User: A lone glutamate sits among the helix residues of a site on CpcD, from Cyanophyceae. I want to understand what a nanobody needs to bind there.

Target, possibly one domain of the protein: MLLFTVEELEQRGIPYNQKSQFVFQGRLFTKTISFSQRIRETAIELYKSYLNSGVFCMLVETPEYVTICRQK

Starting nanobody: QVQLVESGGGSVQAGGSLRLSCAASGSVSGIYMVGWYRQAPGKQRELVAAIFDDGSTLYADFVKGRFTISRDNAKNTVYLQMNSLKPEDTAVYYCKALVIVDEERRIVDPYWGQGTQVTVSS

Here is the predicted structure of the unmutated complex.
């Protein structure tokens, strides 16, 4: 499962907070929707469903939210 | 607030068809996703199909082309057409809505319907 904190991405030189899109491992990702950490399991469920449907995505989180980012 | 009411459940023989409906009311303009979930006795609730605000859809692997999710925006209703039903499809089917609550596209809590029973006999 591709799950990172915003801090982990920034430590890798990825300027996550600057734009609605970013590049990770040679792939362009778009931020789509953020979930409260209270329903983090819903975000993970959708992430797994996207992967099973052939849609490549990753999860990026802060202490308060989890964001699904989809490959363009 | 969003309210969801499921209908269309019932009993059918294997190989049969049913159409489930999920009617949404209240503050429906923020709905990002409407999904169908099911729960059989002694099992965890699992995603069946979902339709998103952009019209895209997702299906669980076990669906294998047998079910189709669709939406009628004029009626604020999402449908699940279930064909080629199997006894293993027996479950309570729930409708779930994810609602965007602000300009930052955040979802805080989901909304659930009360469920509708689907029973498939061999």
């Amino acid at each position: 499962m591709l799950l990172f904190t915003v801090e982990e991405l920034e430590q890798r030189g990825i300027p996550y907070n600057q734009k609605s899109q970013f590049v990770f491992q040679g792939r362009l990702f778009t931020k789509t929707i953020s979930f409260s950490q209270r329903i983090r399991e819903t975000a993970i469920e959708l992430y797994k469903s996207y992967l099973n449907s052939g849609v490549f995505c990753m999860l990026v989180e802060t202490p308060e939210y989890v964001t699904i980012c989809r490959q363009k | 607030q969003v309210q969801l009411v499921e209908s269309g459940g019932g009993s059918v023989q294997a190989g049969g068809s049913l159409r489930l409906s999920c009617a949404a009311s209240g503050s429906v303009s923020g709905i990002y996703m409407v999904g169908w979930y099911r729960q059989a006795p002694g099992k965890q609730r699992e995603l069946v199909a979902a339709i998103f605000d952009d019209g895209s859809t997702l299906y669980a692997d076990f669906v294998k082309g047998r079910f189709t999710i669709s939406r009628d925006n004029a009626k604020n209703t999402v449908y699940l057409q279930m064909n080629s039903l199997k006894p293993e499809d027996t479950a309570v089917y729930y409708c779930k809505a994810l609602v965007i609550v602000d300009e930052e596209r955040r979802i805080v809590d989901p909304y659930w319907g009360q469920g509708t029973q689907v029973t498939v006999s061999s």

Advisor: Every structure and binding outcome here comes from computational prediction, not measurement. Numbering runs sequentially along each chain, with no antibody scheme.

That glutamate, target Glu45, forms a salt bridge with binder Lys96 and a hydrogen bond with framework Tyr37. The binder's CDR2 rests against target Ser49 and Tyr50, while its CDR3 pairs backbone to backbone with the target strand at Ser34.

User: I only have budget for swaps that improve on the parent, the best design so far. Does I100F/P110K qualify?

Advisor: It doesn't; predicted binding goes down. In CDR3, Phe100 still meets target Ile33, and Lys110 still meets target Ile39. Nearby contacts shift, with binder Arg105 losing target Thr32 and Ile33. Neither swap can be blamed alone.

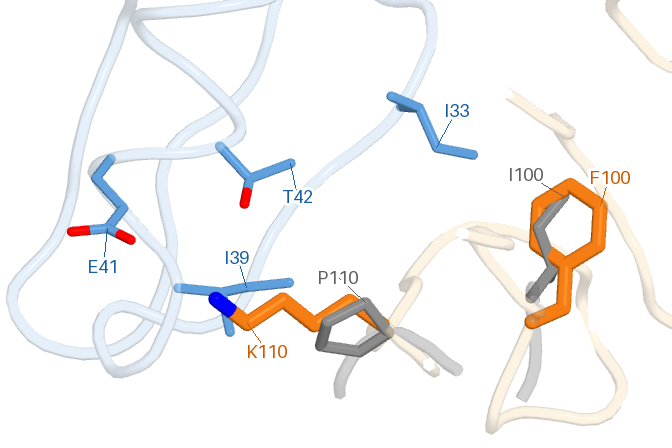
I100F/P110K beside target Ile33, Ile39, Glu41 and Thr42, with old side chains gray, new ones orange and target residues blue. In every panel, a dashed line is a polar contact in that particular model; the discussion ignores those that don't recur across predictions.

User: Might Y32W/R105M be expected to bind more poorly?

Advisor: No; predicted binding is similar, so the parent stays. In CDR1, the larger Trp32 keeps target Ile33 and adds Leu46. In CDR3, Met105 moves to target Tyr65, and binder Arg106 inherits Arg105's strand contacts, which may cushion the change.

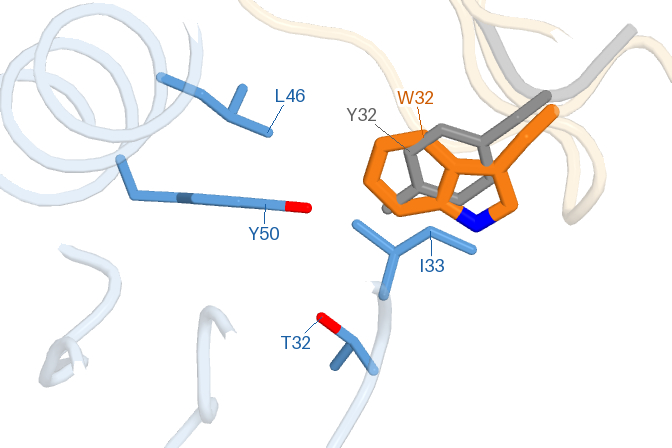
Y32W with target Thr32, Ile33, Leu46 and Tyr50.

User: Does S29F bind more tightly than the parent?

Advisor: Yes, more tightly in the prediction, and it becomes the parent. Neither serine nor phenylalanine at this CDR1 position holds a stable target contact. Binder Asp54 gains a salt bridge to target Arg70, and binder Lys96 loses its hydrogen bond to target Thr42, so the benefit may be indirect.

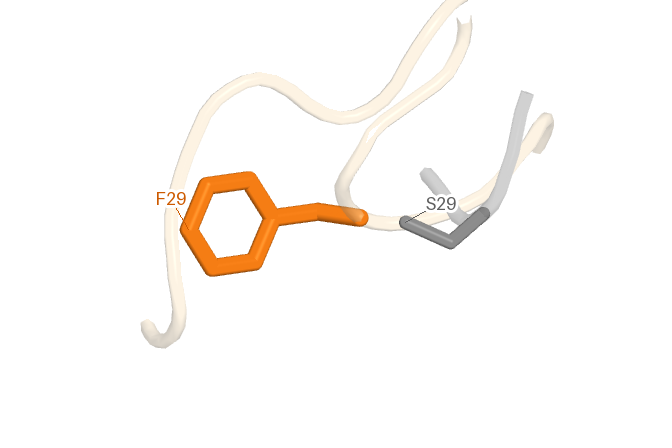
S29F, with the old binder laid onto the new pose and no target residue near enough to draw.

User: R106S: keep or toss, binding-wise?

Advisor: Toss; predicted binding worsens sharply. Binder Arg106 lies against target Tyr65, whereas serine takes up target Ile33 and the Ser34 backbone. Binder Leu98, Ile100 and Arg105 each lose a contact, suggesting that this parent's CDR3 resettles at a cost.

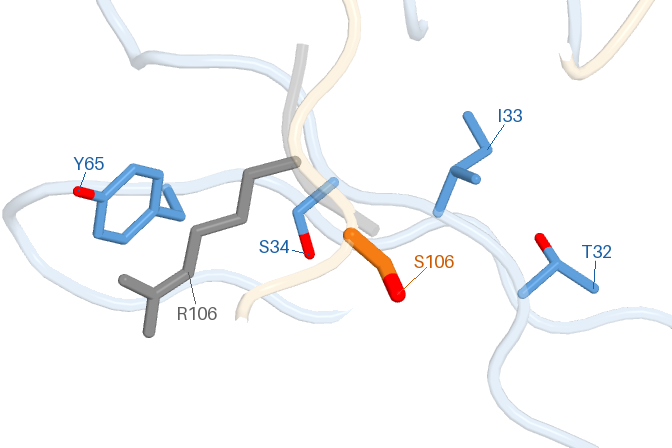
R106S with target Thr32, Ile33, Ser34 and Tyr65.

User: Does V108F earn a place in my budget?

Advisor: It doesn't; predicted binding falls steeply. Val108 in CDR3 only grazes target Ser36, Arg38 and Ile39. With phenylalanine, the binder cannot be placed reliably. The ring may not fit, but there are no dependable contacts to confirm that.

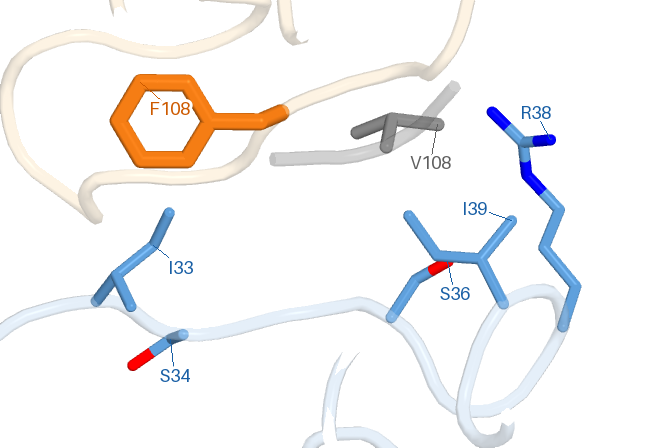
V108F with target Ile33, Ser34, Ser36, Arg38 and Ile39.

User: Might F52Y bind more poorly?

Advisor: Yes, poorer binding is expected. Phe52 in CDR2 sits against target Leu46 and Tyr50, and tyrosine retains only Leu46. The added hydroxyl may be awkward on this largely hydrophobic helix face.

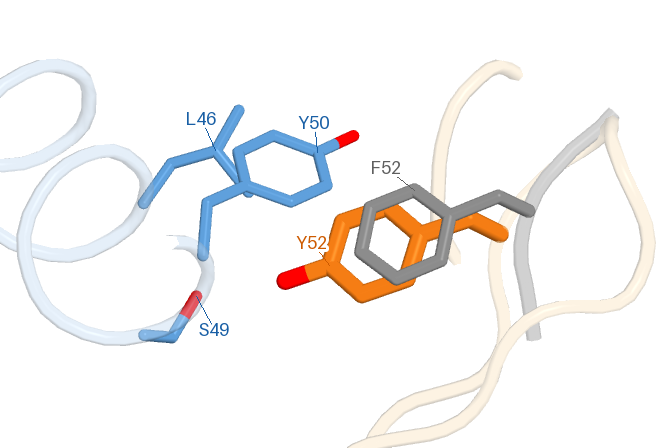
F52Y with target Leu46, Ser49 and Tyr50.

User: Does V108P bind more tightly than the parent?

Advisor: No, it is predicted to bind far less tightly. Valine's light contacts again give way to an uncertain placement. Proline restricts the backbone and lacks an amide hydrogen, so it may disrupt CDR3's pairing with the target strand.

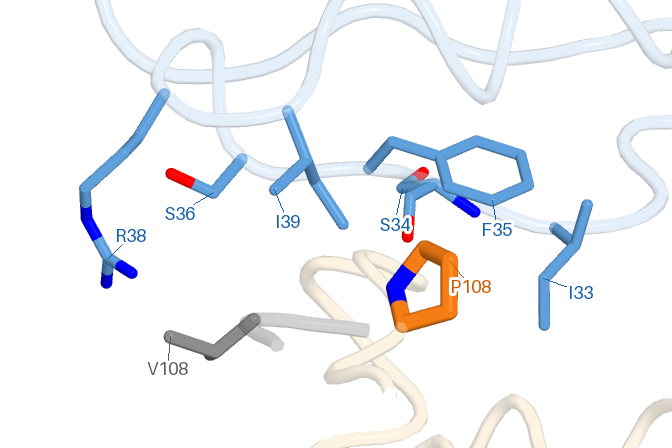
V108P laid onto the earlier design's pose, with target Ile33, Ser34, Phe35, Ser36, Arg38 and Ile39.

User: F52I/P110Q: keep or toss?

Advisor: Keep; modelled binding improves, and both swaps join S29F in the parent. Binder Ile52 holds target Tyr50 but releases Leu46. Binder Gln110 preserves proline's contact with target Ile39 and adds a hydrogen bond to Thr42. Elsewhere, binder Asp61 bonds to target Asn52, and binder Arg106 replaces Arg105 on target Thr32 and Ile33. This step alone cannot divide the credit.

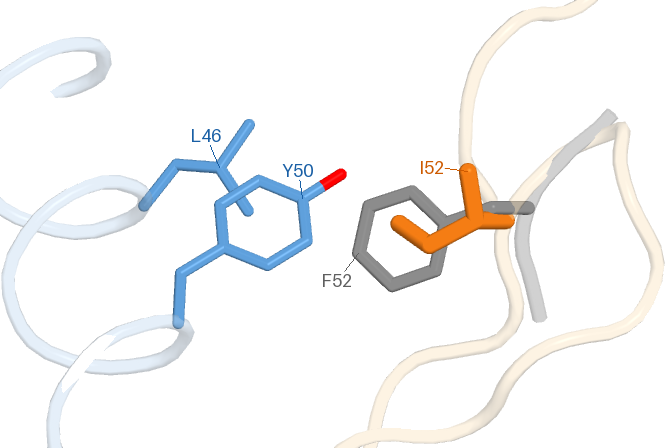
F52I with target Leu46 and Tyr50.

User: On this parent, does R106S qualify for my budget?

Advisor: It doesn't; predicted binding is flat. Serine loses arginine's hydrogen bond to the target Thr32 backbone but keeps Ile33 and Ser34. The swap that was costly earlier may be tolerated because binder position 106 already sits on the strand, where its backbone does some of the work.

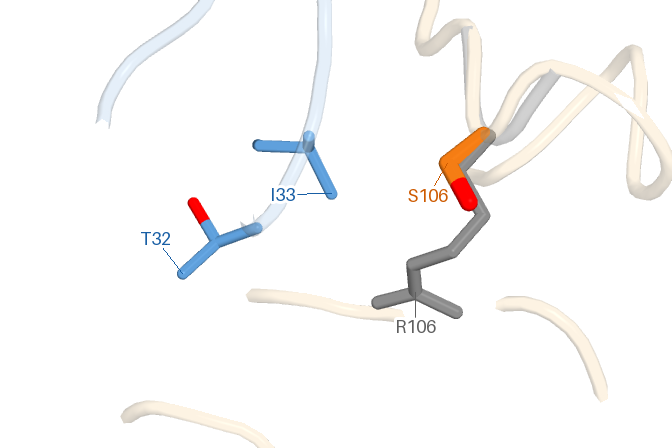
R106S with target Thr32 and Ile33.

User: Might D109N be expected to bind more poorly?

Advisor: No; it is predicted to bind better, and it enters the parent. Asp109 in CDR3 forms a salt bridge with target Arg38, while asparagine merely brushes target Ile39. Binder Gln110 also loses Ile39. These losses don't explain the gain, though exposed salt bridges are often worth little, since water competes for the charges.

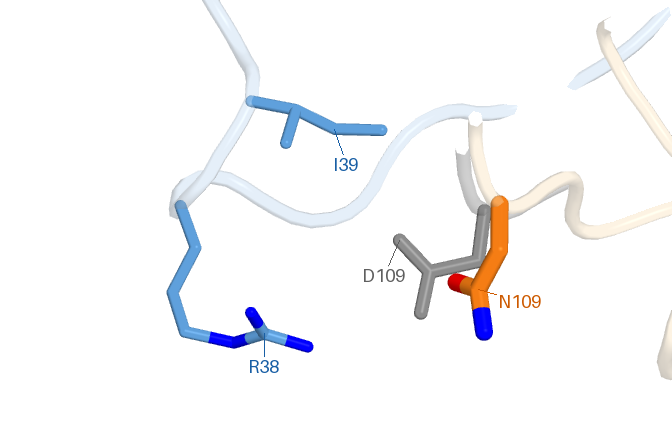
D109N with target Arg38 and Ile39.

User: Does Y59F bind more tightly than the parent?

Advisor: No, about as tightly by prediction, so Tyr59 stays. Either ring at this CDR2 position only skims target Asn52 and Ser53, suggesting that the hydroxyl contributes little.

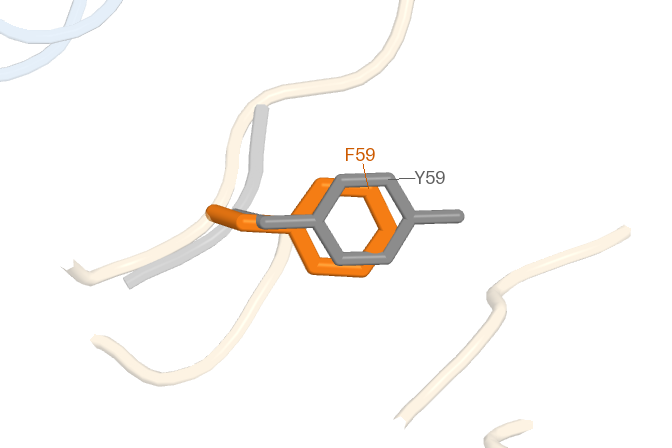
Y59F, with no target residue close enough to draw.

User: I107V: keep or toss?

Advisor: Either; computed binding is essentially unaffected, and the parent retains Ile107. Valine keeps this CDR3 position against target Tyr65 and adds Ser34. A slightly smaller branched hydrophobe seems to serve equally well.

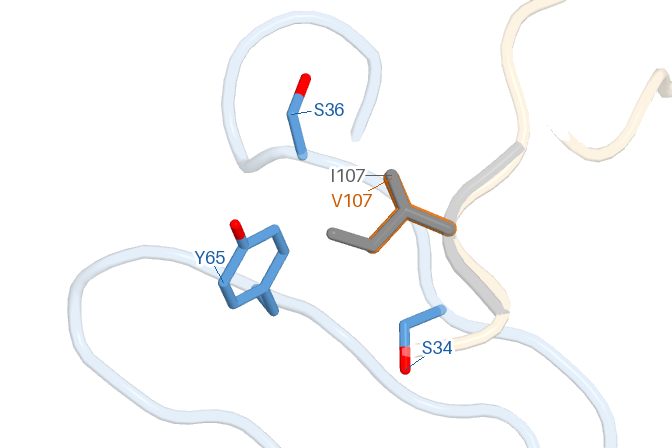
I107V with target Ser34, Ser36 and Tyr65.

User: Is S56D/I107N worth my budget?

Advisor: It isn't; predicted binding drops. In CDR2, Asp56 turns a faint contact with target Arg70 into a salt bridge. Binder Asn107 touches target Ser34 and Tyr65, as valine does, but binder Arg106 slips off target Ile33. A polar amide may suit Tyr65 less than a hydrophobe, although the two swaps aren't separated.

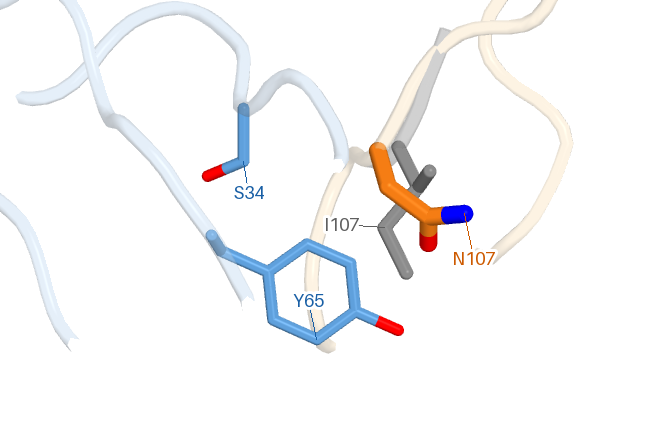
I107N with target Ser34 and Tyr65.

User: Might I52F bind more poorly?

Advisor: Yes, much poorer binding is expected. Binder Phe52 regains target Leu46 alongside Tyr50, while binder Tyr32 loses target Thr32. This reversal isolates position 52 and favors isoleucine in this parent. Perhaps an aromatic ring is too bulky for the neighboring loops to seat well.

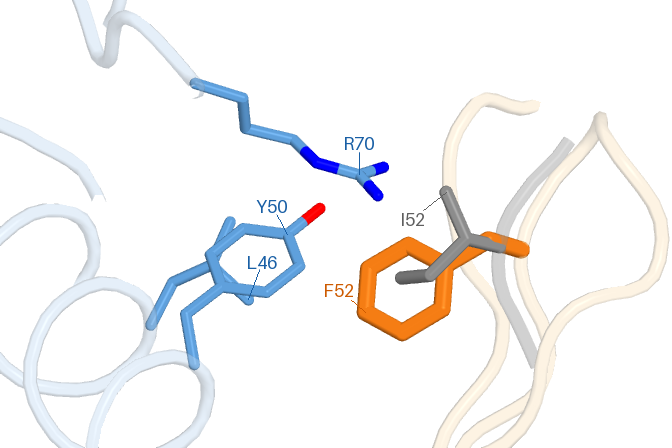
I52F with target Leu46, Tyr50 and Arg70.

User: Does Y32W/N109E bind more tightly than the parent?

Advisor: No, about as tightly in the model, so neither swap carries forward. Binder Trp32 keeps target Ile33 and gains Leu46, but gives up tyrosine's contact with target Thr32 and hydrogen bond to Tyr50. Binder Glu109 bonds to target Ser36 and forms a salt bridge with Arg38. Gains and losses may cancel.

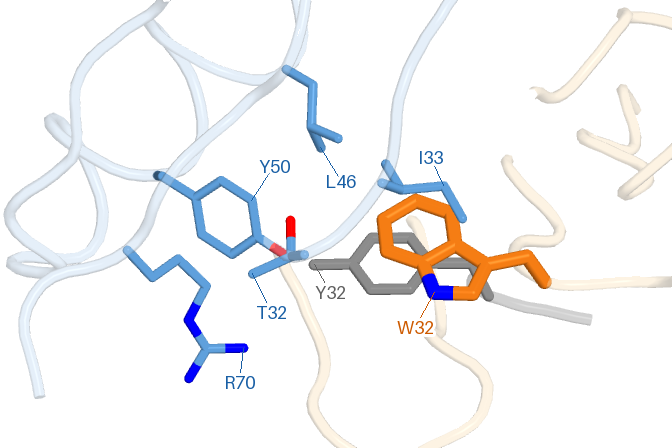
Y32W with target Thr32, Ile33, Leu46, Tyr50 and Arg70.

User: L58Y: keep or toss?

Advisor: Toss; predicted binding worsens. Leu58 in CDR2 rests on target Tyr50, and tyrosine spreads onto Ser49 and Ser53 too. Binder Gln110 shifts its packing from target Thr42 to Ile39, so the larger ring may nudge the binder into a less favorable position.

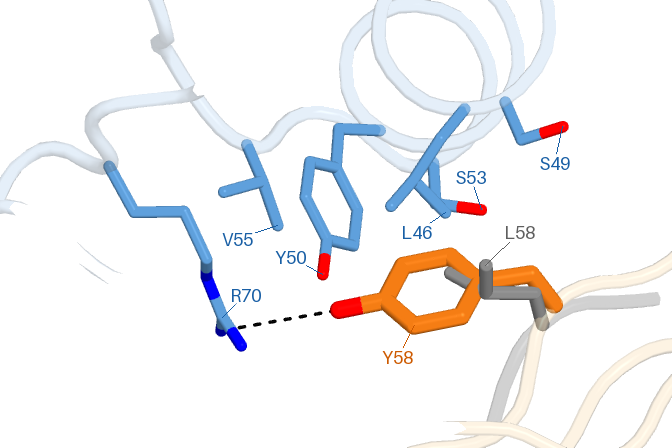
L58Y with target Leu46, Ser49, Tyr50, Ser53, Val55 and Arg70.

User: Does Y32W/R106G qualify for my budget?

Advisor: It doesn't; computed binding goes down. Binder Trp32 again trades target Thr32 and Tyr50 for Leu46. Binder Gly106 keeps only the backbone bond to target Ser34, and binder Ile52 loses target Tyr50. Glycine may loosen the loop, but its effect isn't isolated.

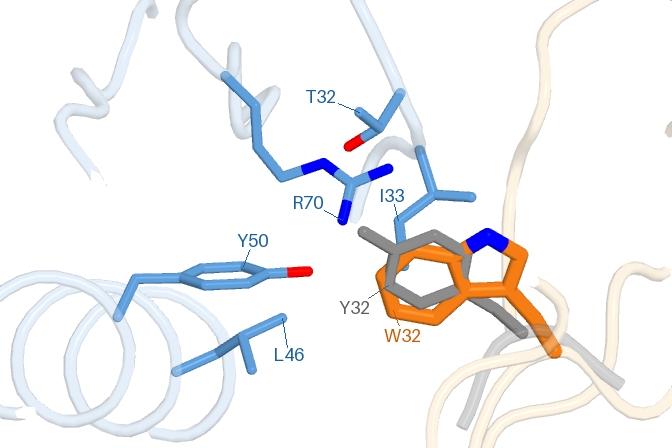
Y32W with target Thr32, Ile33, Leu46, Tyr50 and Arg70.

User: Which design comes out best, and what does this target want?

Advisor: The best is S29F/F52I/D109N/P110Q, predicted to bind far better than the start, with a confidently modelled interface.

Its sequence: QVQLVESGGGSVQAGGSLRLSCAASGSVFGIYMVGWYRQAPGKQRELVAAIIDDGSTLYADFVKGRFTISRDNAKNTVYLQMNSLKPEDTAVYYCKALVIVDEERRIVNQYWGQGTQVTVSS

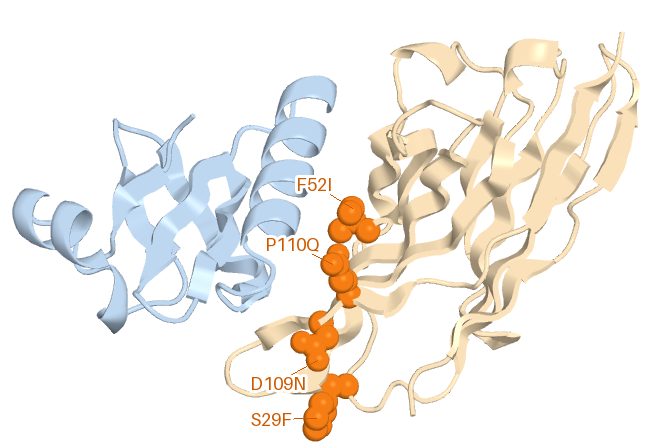
The whole final complex, with the target pale blue, the binder pale orange and side chains that differ from the start as orange spheres.

Along the target strand, the predictions favor a CDR3 that pairs with Ser34 through the backbones of binder Arg106 and Val108. Modest hydrophobes pack around it: binder Val108 on target Ile33 and Phe35, binder Leu98 on Phe35, and isoleucine or valine at binder position 107 on target Tyr65.

On the target helix, they favor aliphatic binder Ile52 and Leu58 against Tyr50, which also hydrogen-bonds to binder Tyr32. Binder Tyr37 and Lys96 engage target Glu45, binder Gln110 bonds to target Thr42, and off the helix binder Asp54 pairs with target Arg70, though none of these polar partners is tested alone. Binder Phe29 and Asn109 are preferred despite little direct contact.

The predictions argue against aromatic rings at binder positions 52 and 58, and strongly against phenylalanine or proline at 108. They also suggest caution in shortening Arg106 or making position 107 polar. Extra contacts or salt bridges alone are a poor guide to predicted binding here.